Researcher: The target is a P-II family nitrogen regulator from Acidithiobacillaceae, and the binder is an antibody Fv, numbered sequentially along each chain.

Target: MANAISWIRVTAIVRPQRMDQICDGLAELGVGGVTVSEVEGVGQQRGYSTLRSGAWYQSASHPKVQIETIVAADDADRVVALVTSNAATGEMGDGKIWLEPVLQVVSIREEDGS

Starting design: VH: EVQLQQSGPVLVKPGASVKISCKASGYDFTKGFMHWVRQSNGKSLEWIGRINPEDGKTSYKHNFKDKASLTVDKSSSTAYMELHSLTSEDSAVYYCARRPDDYWGQGTTLTVSS VL: QAVVTQESALTTSPGETVTLTCRSSTGAVADNGIANWVQEKPDHLFTGLIAGNTYRIPGVPARFSGSLIGDKAALTITGAQTEDEAIYFCALNINKQAVFGGGTKLTVL

Modelled complex:
Amino acid sequence: MANAISWIRVTAIVRPQRMDQICDGLAELGVGGVTVSEVEGVGQQRGYSTLRSGAWYQSASHPKVQIETIVAADDADRVVALVTSNAATGEMGDGKIWLEPVLQVVSIREEDGS
Amino acid sequence: EVQLQQSGPVLVKPGASVKISCKASGYDFTKGFMHWVRQSNGKSLEWIGRINPEDGKTSYKHNFKDKASLTVDKSSSTAYMELHSLTSEDSAVYYCARRPDDYWGQGTTLTVSS
Amino acid sequence: QAVVTQESALTTSPGETVTLTCRSSTGAVADNGIANWVQEKPDHLFTGLIAGNTYRIPGVPARFSGSLIGDKAALTITGAQTEDEAIYFCALNINKQAVFGGGTKLTVL
Repeated sequence: MANAISWIRVTAIVRPQRMDQICDGLAELGVGGVTVSEVEGVGQQRGYSTLRSGAWYQSASHPKVQIETIVAADDADRVVALVTSNAATGEMGDGKIWLEPVLQVVSIREEDGS
Repeated sequence: EVQLQQSGPVLVKPGASVKISCKASGYDFTKGFMHWVRQSNGKSLEWIGRINPEDGKTSYKHNFKDKASLTVDKSSSTAYMELHSLTSEDSAVYYCARRPDDYWGQGTTLTVSS
Repeated sequence: QAVVTQESALTTSPGETVTLTCRSSTGAVADNGIANWVQEKPDHLFTGLIAGNTYRIPGVPARFSGSLIGDKAALTITGAQTEDEAIYFCALNINKQAVFGGGTKLTVL
């Protein structure tokens, strides 16, 4: 591990309602391939729901969206800022974003380039 | 250092077509949409459209859909905007920008005069 | 057809904090789009300031900050300087298109 990190994987877990505006922004930044998955969140966001009787109960999990992309290291801060600002509602359960170094990125098929 | 160098000023008669170039350097040209914007007589800016240099896909503001044609040449890292059926109302300074929030070209003055 | 509205002009003094706003006719900026801020100085000199609502472009002075306030995007200049006299445009990405506001002329006296 001798050198500067060239690539960073950005992973965010966000509210489903914020997925479209986040993905639109990522496309605008020109980031390569964005992967989106439906996931369930379990943790500090315990959500309280009313029973049909009107009483409260805790939900064990909540629907979330996982958004993942690999970007050049120089773009990572900009991607984090975009995702964070568009994911936040100010309420508990807005999600998390984290960064991981990527050693190498290899395209599986031949590049268009003529 | 990121630079966007546009072609020089153009004087044409009504009905003509012109092609404005925007040569990019200092970054991977395929990363980031190229936008085109115009400013008429020191007025507000009008967004014309954008192109993804990776795959050549475009989107246009509705009123420019028949006025402008955007292309790229990846081998020369150059974006092009062709403007059709020019009228005096098309006289403006035209800019390329690597996203409106990023680096801008120096502008190309287009004068359409009888 | 979104309309993006900015103050037409604002006046401030050196050292003061001033906030420029950007509103979309289609609803709250946080729900509908992503705001970018650009500065125009004389001789058509355009410089990007803020991307993605809040990200300050590298090289932009720290006195510039972007935020979302209520339904609007905001550009705040904390401790305005005389060289900040310029026209400031907000551009919103709405429905995959960029829509510019009319620009705010900031005078620093």

How does the antibody sit?

Modeller: It lies against a mostly helical surface. Target Glu28 forms a salt bridge with VH Arg50 and a hydrogen bond with VH His35, while VH Phe33 rests against it. Target Arg78 pairs with VH Asp101 and Asp102, but also lies near the positive VH Arg98 and Arg99. VL reaches target Arg18, Gln21 and Asp24 on one side, and the helix from Asp77 to Asn86 on the other. All these structures, and every outcome we discuss, are model predictions without experimental testing.

Researcher: What happens in the first round, with VH His35 to Tyr, VL Ala30 to Thr and VL Thr54 to Tyr?

Modeller: The combination is predicted to be severely damaging. Originally His35 hydrogen-bonds to target Glu28, the Ala30 backbone bonds to target Gln21, and Thr54 grazes target Ala81 and Ser85. The variant has no reliable pose. Larger side chains may crowd the interface, but no single edit can be blamed.

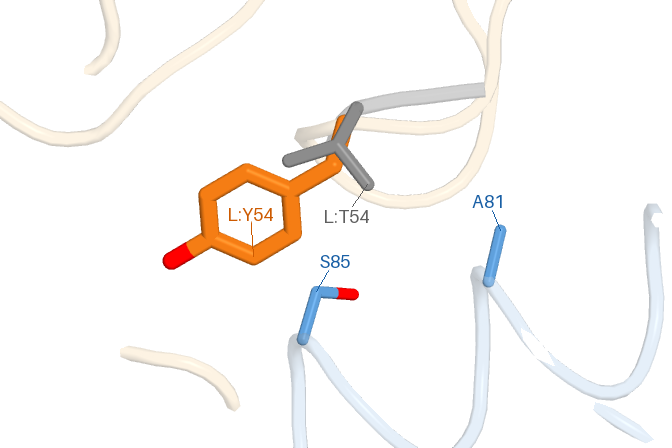
VL Thr54 to Tyr, overlaid on the earlier pose by target Ala81 and Ser85, with the old side chain gray, the new one orange and target residues blue. Here and below, any dashes link polar atoms that lie close in one sampled model; only those that persist from model to model count as bonds in the text.

Researcher: What about VH Phe33 to Asp, in CDR-H1?

Modeller: That is a much poorer predicted binder, with no dependable placement. The phenyl ring covers target Ala27 and Glu28. Aspartate probably gives up that packing while bringing a negative charge next to the glutamate.

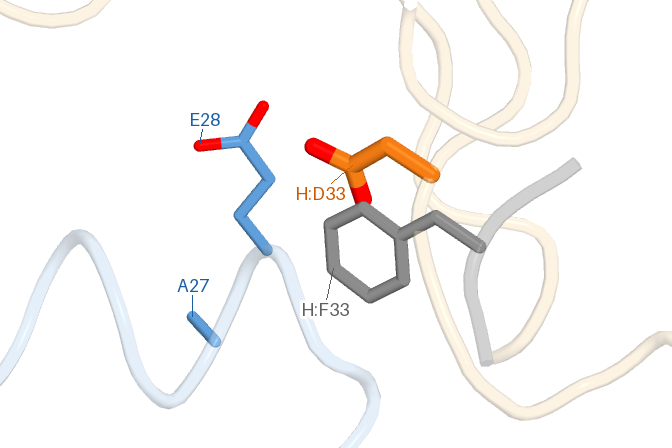
VH Phe33 to Asp, with target Ala27 and Glu28.

Researcher: And VH Glu54 to Gln, in CDR-H2?

Modeller: It is predicted to be tolerated, with no real change. Glu54 only brushes Glu111 in a target loop, and glutamine makes no lasting contact, so charge seems to matter little at this edge. The edit is not kept.

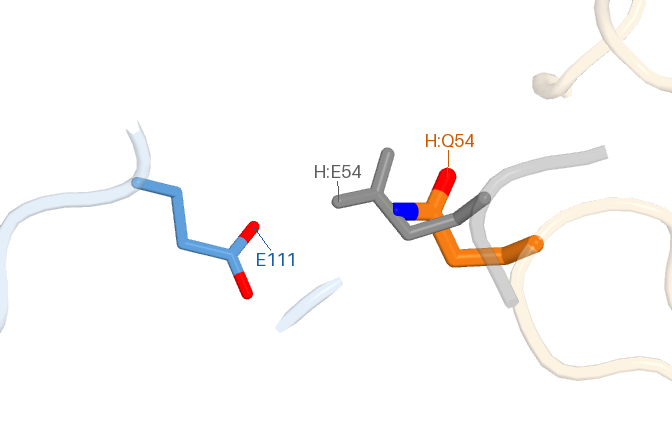
VH Glu54 to Gln, with target Glu111.

Researcher: How does VL Thr54 to Ile, in CDR-L2, fare?

Modeller: Predicted binding stays about level. Isoleucine settles against target Ala81 and Ser85, which threonine hardly reaches, yet the added nonpolar contact brings no clear benefit. The starting sequence remains the working design.

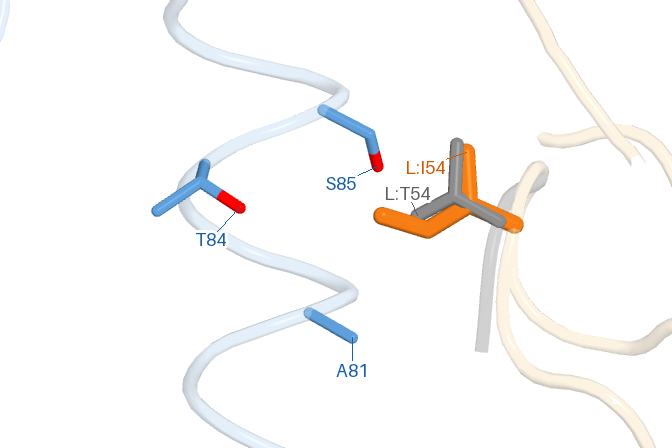
VL Thr54 to Ile, with target Ala81, Thr84 and Ser85.

Researcher: What does VH Arg98 to Tyr do in CDR-H3?

Modeller: It is predicted to be highly damaging, and the complex becomes uncertain. Arg98 sits near target Arg78, so removing its charge might seem helpful, and the contacts don't explain the loss. Perhaps arginine supports the loop that carries VH Asp101 and Asp102.

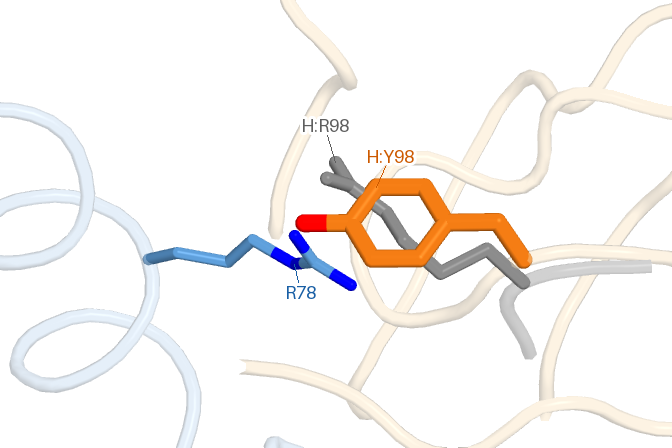
VH Arg98 to Tyr, overlaid on the earlier pose, with target Arg78.

Researcher: And VL Asn93 to Phe, in CDR-L3?

Modeller: This gives a poorer predicted binder. Asparagine just reaches target Glu28, and with phenylalanine no clear pose emerges. A rigid ring may fit badly among the residues surrounding that glutamate.

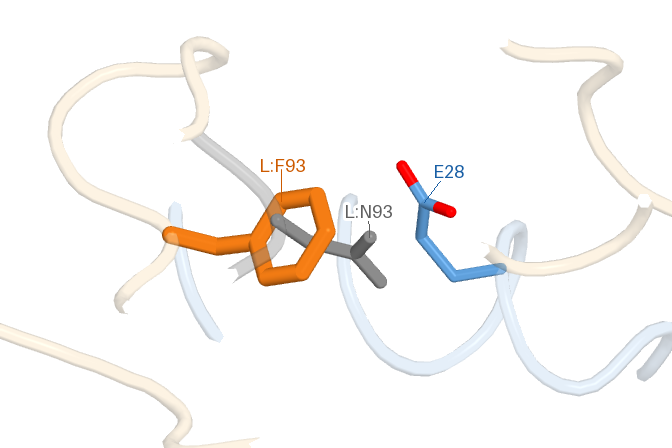
VL Asn93 to Phe, with target Glu28.

Researcher: What about VH Arg99 to Lys, in CDR-H3?

Modeller: The prediction is that it is damaging. Arg99 lies against target Glu28 and Leu29, close to Arg78, whereas the lysine variant cannot be placed with confidence. Since the charge is unchanged, arginine's reach or its flat guanidinium group probably matters.

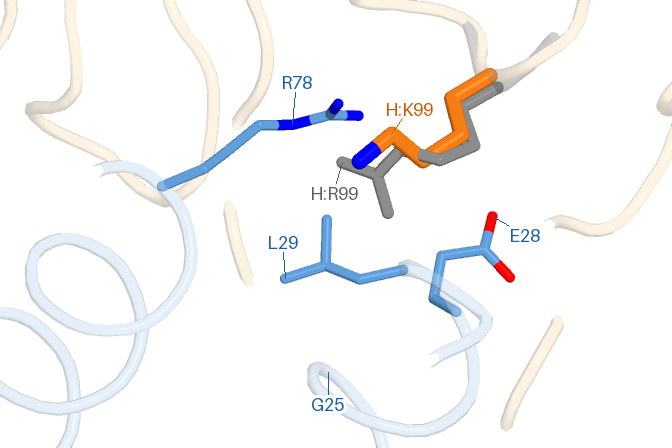
VH Arg99 to Lys, overlaid on the earlier pose, with target Gly25, Glu28, Leu29 and Arg78.

Researcher: How about VH Phe33 to Ile?

Modeller: It is a poorer predicted binder, though the drop is smaller than with aspartate, and its pose is uncertain. Being hydrophobic is apparently not enough. Isoleucine branches near the backbone and may not extend across target Ala27 and Glu28 as phenylalanine does.

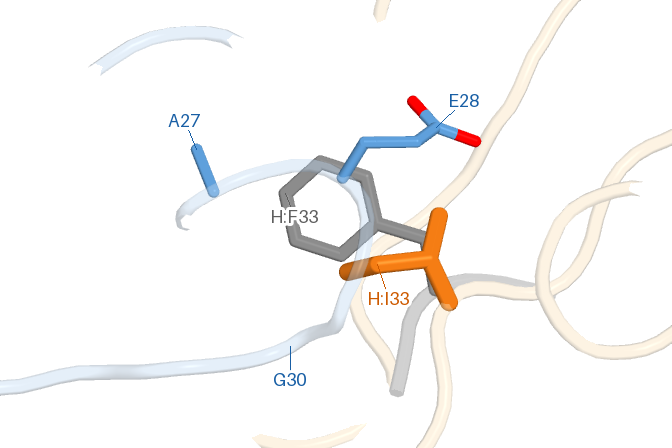
VH Phe33 to Ile, with target Ala27, Glu28 and Gly30.

Researcher: What comes of VH Arg50 to Thr, in CDR-H2?

Modeller: Heavy damage is predicted, and no convincing pose remains. Threonine is short and neutral, so it cannot replace the salt bridge to target Glu28. That pairing is likely an anchor of the interface.

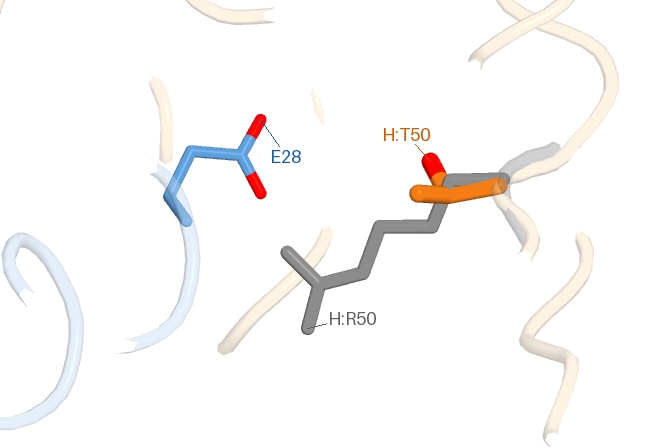
VH Arg50 to Thr, overlaid on the earlier pose, with target Glu28.

Researcher: This round combines VH Asp28 to Thr, VH Phe33 to Met and VL Asn93 to Leu. What is the result?

Modeller: Together they are predicted to be advantageous, and all three enter the working design. VH position 28 has no stable target contact before or after. Met33 preserves the packing on target Ala27 and Glu28, and Leu93 presses against Glu28 where asparagine only grazed it. VH Pro100 now meets target Leu29 and Arg78. VH Arg98 and Arg99 are no longer close to Arg78, though Arg99 also leaves Leu29. Adaptable nonpolar side chains may suit the aliphatic part of Glu28, but the credit cannot be divided among the edits.

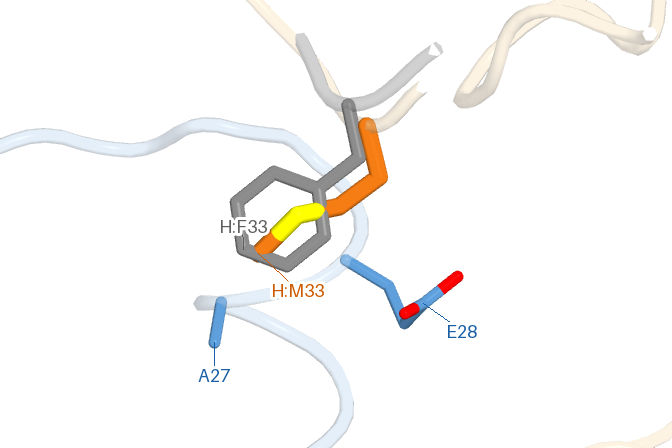
VH Phe33 to Met, with target Ala27 and Glu28.

Researcher: What about VL Gly52 to Arg, in CDR-L2?

Modeller: The variant is a far poorer predicted binder and has no trustworthy pose. The glycine backbone hydrogen-bonds to target Ser85. Such a close approach to the helix probably leaves no room for a long side chain.

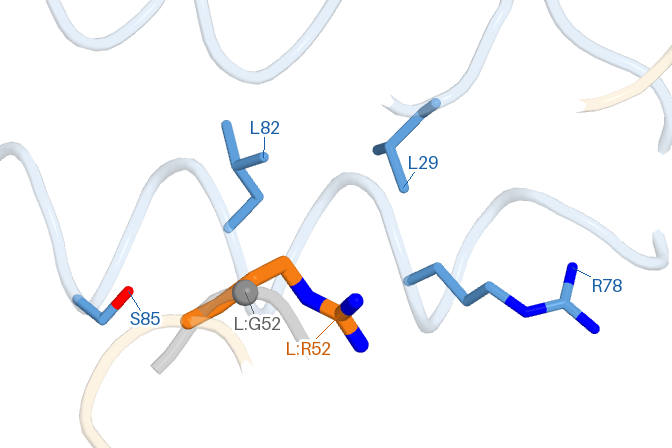
VL Gly52 to Arg, with target Leu29, Arg78, Leu82 and Ser85.

Researcher: And VH Glu54 to Phe, VH Arg99 to Asn and VL Tyr55 to Glu together?

Modeller: That set is predicted to be very damaging, leaving the binding mode unresolved. In the working design Glu54 makes no steady contact, Arg99 skims target Glu28, and Tyr55 lies across target Asp77, Arg78 and Ala81. Losing the ring or the arginine could be costly, but this round cannot separate the three effects.

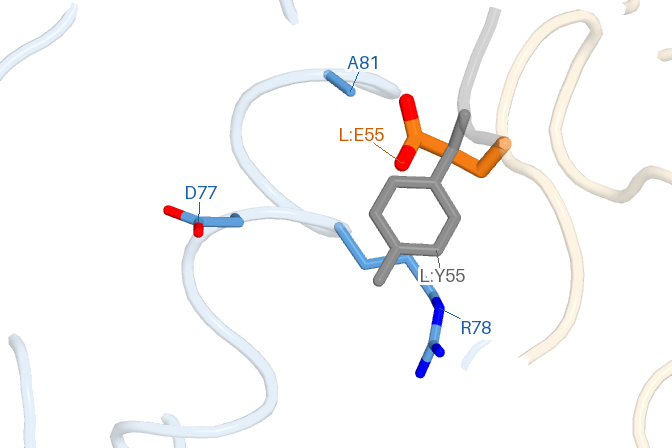
VL Tyr55 to Glu, with target Asp77, Arg78 and Ala81.

Researcher: How does VH Pro100 to Leu, in CDR-H3, turn out?

Modeller: It makes a better predicted binder and is carried forward. Proline packs against target Leu29 and Arg78, while leucine only brushes Glu28, so the gain seems to arise elsewhere. VH Gly32 and Met33 form backbone-to-backbone hydrogen bonds with target Leu29 and Glu28 respectively, and VH His35 packs against Glu28, although VL Asn53 loses its packing on target Ser85. Freeing CDR-H3 from proline's constraint may let CDR-H1 seat more closely.

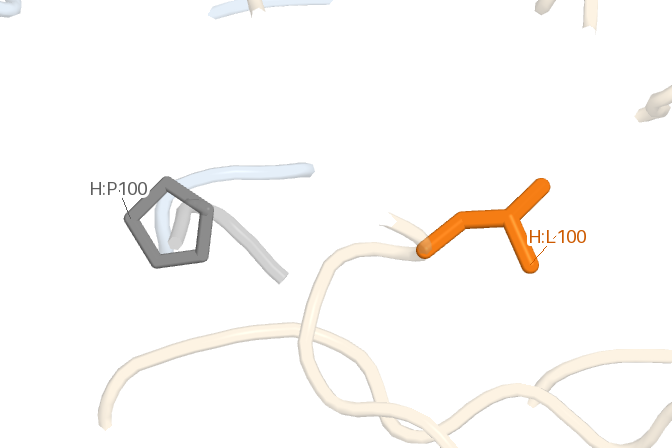
VH Pro100 to Leu, with the old binder overlaid on the new pose and no target residue near enough to draw.

Researcher: What happens with VL Asp31 to His, VL Gly33 to His and VL Thr54 to Asn?

Modeller: The trio is predicted to be damaging. Asp31's salt bridge to target Arg18 gives way to faint histidine contacts with Arg18 and Gln21. Position 33 goes from grazing target Gln21 and Asn86 to grazing only Asn86, and position 54 stays marginal. Backbone hydrogen bonds from VL Ala30 to target Arg18 and VL Gly52 to target Ser85 disappear, as does the bridge from VL Lys96 to target Asp24. VL seems to loosen broadly, though no edit is isolated as the cause.

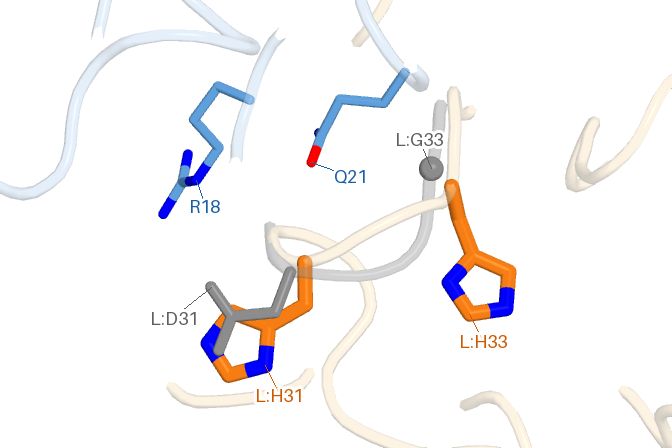
VL Asp31 to His and VL Gly33 to His, with target Arg18 and Gln21.

Researcher: And VH Asp101 to Thr, in CDR-H3?

Modeller: This is predicted to be advantageous, and it joins the working design. It gives up a salt bridge to target Arg78, which threonine scarcely touches, but VH Asp102 still supplies one. New bridges link VH Arg50 to target Asp24 and VH Arg99 to target Asp75. VL Asn53 regains Ser85, and VH Arg98, which had returned near Arg78, moves clear. VL Tyr55 loses target Ala81, and VL Lys96 loses its bridge to Asp24. Removing a neighboring acid may free Arg99 to pair with the target.

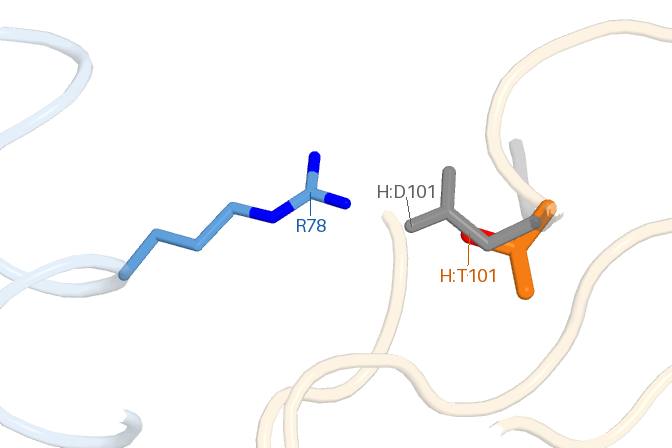
VH Asp101 to Thr, with target Arg78.

Researcher: What about VL Tyr55 to Asp, in CDR-L2?

Modeller: Predicted binding is far poorer. Tyrosine packs against target Asp77 and Arg78. Aspartate keeps contact with Arg78 and even forms a salt bridge, but loses Asp77. The bridge from VH Arg99 to target Asp75 also goes, and VH Arg98 again approaches Arg78. The ring's broad surface appears more valuable here than another charge pair.

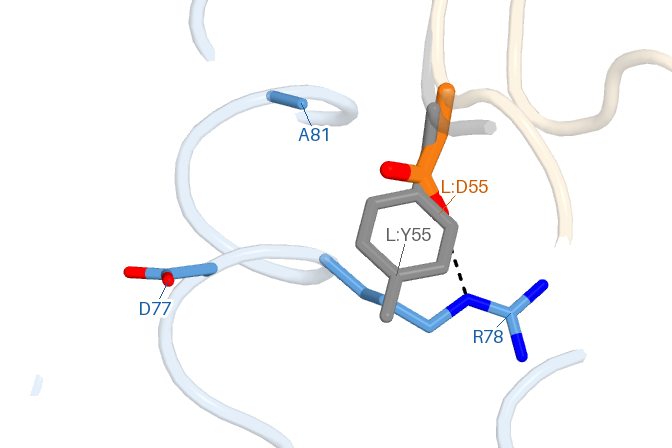
VL Tyr55 to Asp, with target Asp77, Arg78 and Ala81.

Researcher: Which design is best overall?

Modeller: The one carrying VH Asp28 to Thr, Phe33 to Met, Pro100 to Leu and Asp101 to Thr, plus VL Asn93 to Leu. It is a far better predicted binder than the start, with a confidently modelled interface.

Final design: VH: EVQLQQSGPVLVKPGASVKISCKASGYTFTKGMMHWVRQSNGKSLEWIGRINPEDGKTSYKHNFKDKASLTVDKSSSTAYMELHSLTSEDSAVYYCARRLTDYWGQGTTLTVSS VL: QAVVTQESALTTSPGETVTLTCRSSTGAVADNGIANWVQEKPDHLFTGLIAGNTYRIPGVPARFSGSLIGDKAALTITGAQTEDEAIYFCALLINKQAVFGGGTKLTVL

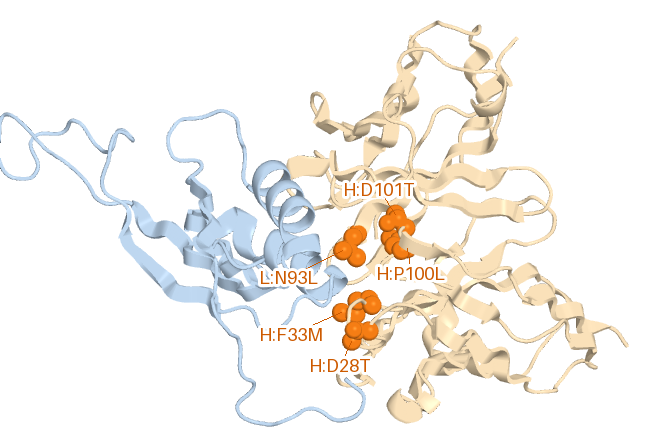
The whole final complex, with the target pale blue, the binder pale orange and side chains that differ from the start as orange spheres.

Researcher: So what does this target want from a binder?

Modeller: The predictions favor enclosing target Glu28 with a positive charge at VH Arg50, a hydrogen bond from VH His35, and nonpolar packing from VH Met33 and VL Leu93. Beside it, CDR-H1 should come close enough for backbone hydrogen bonds, which appear once leucine replaces VH Pro100.

They also favor matched charges: VH Lys31 and Arg99 at target Asp75, VH Arg50 at target Asp24, VL Asp31 at target Arg18, and VH Asp102 at target Arg78, with neutral threonine at VH 101. Along the helix bearing Arg78 and Ser85, they prefer the ring of VL Tyr55 and the small VL Gly52.

The edits to avoid are acids at VH 33 or VL 55, isoleucine at VH 33, phenylalanine at VL 93, bulk at VL 52, and replacement of VH Arg50, Arg98 or Arg99. A new salt bridge or contact is favored only when the rest of the interface holds up around it.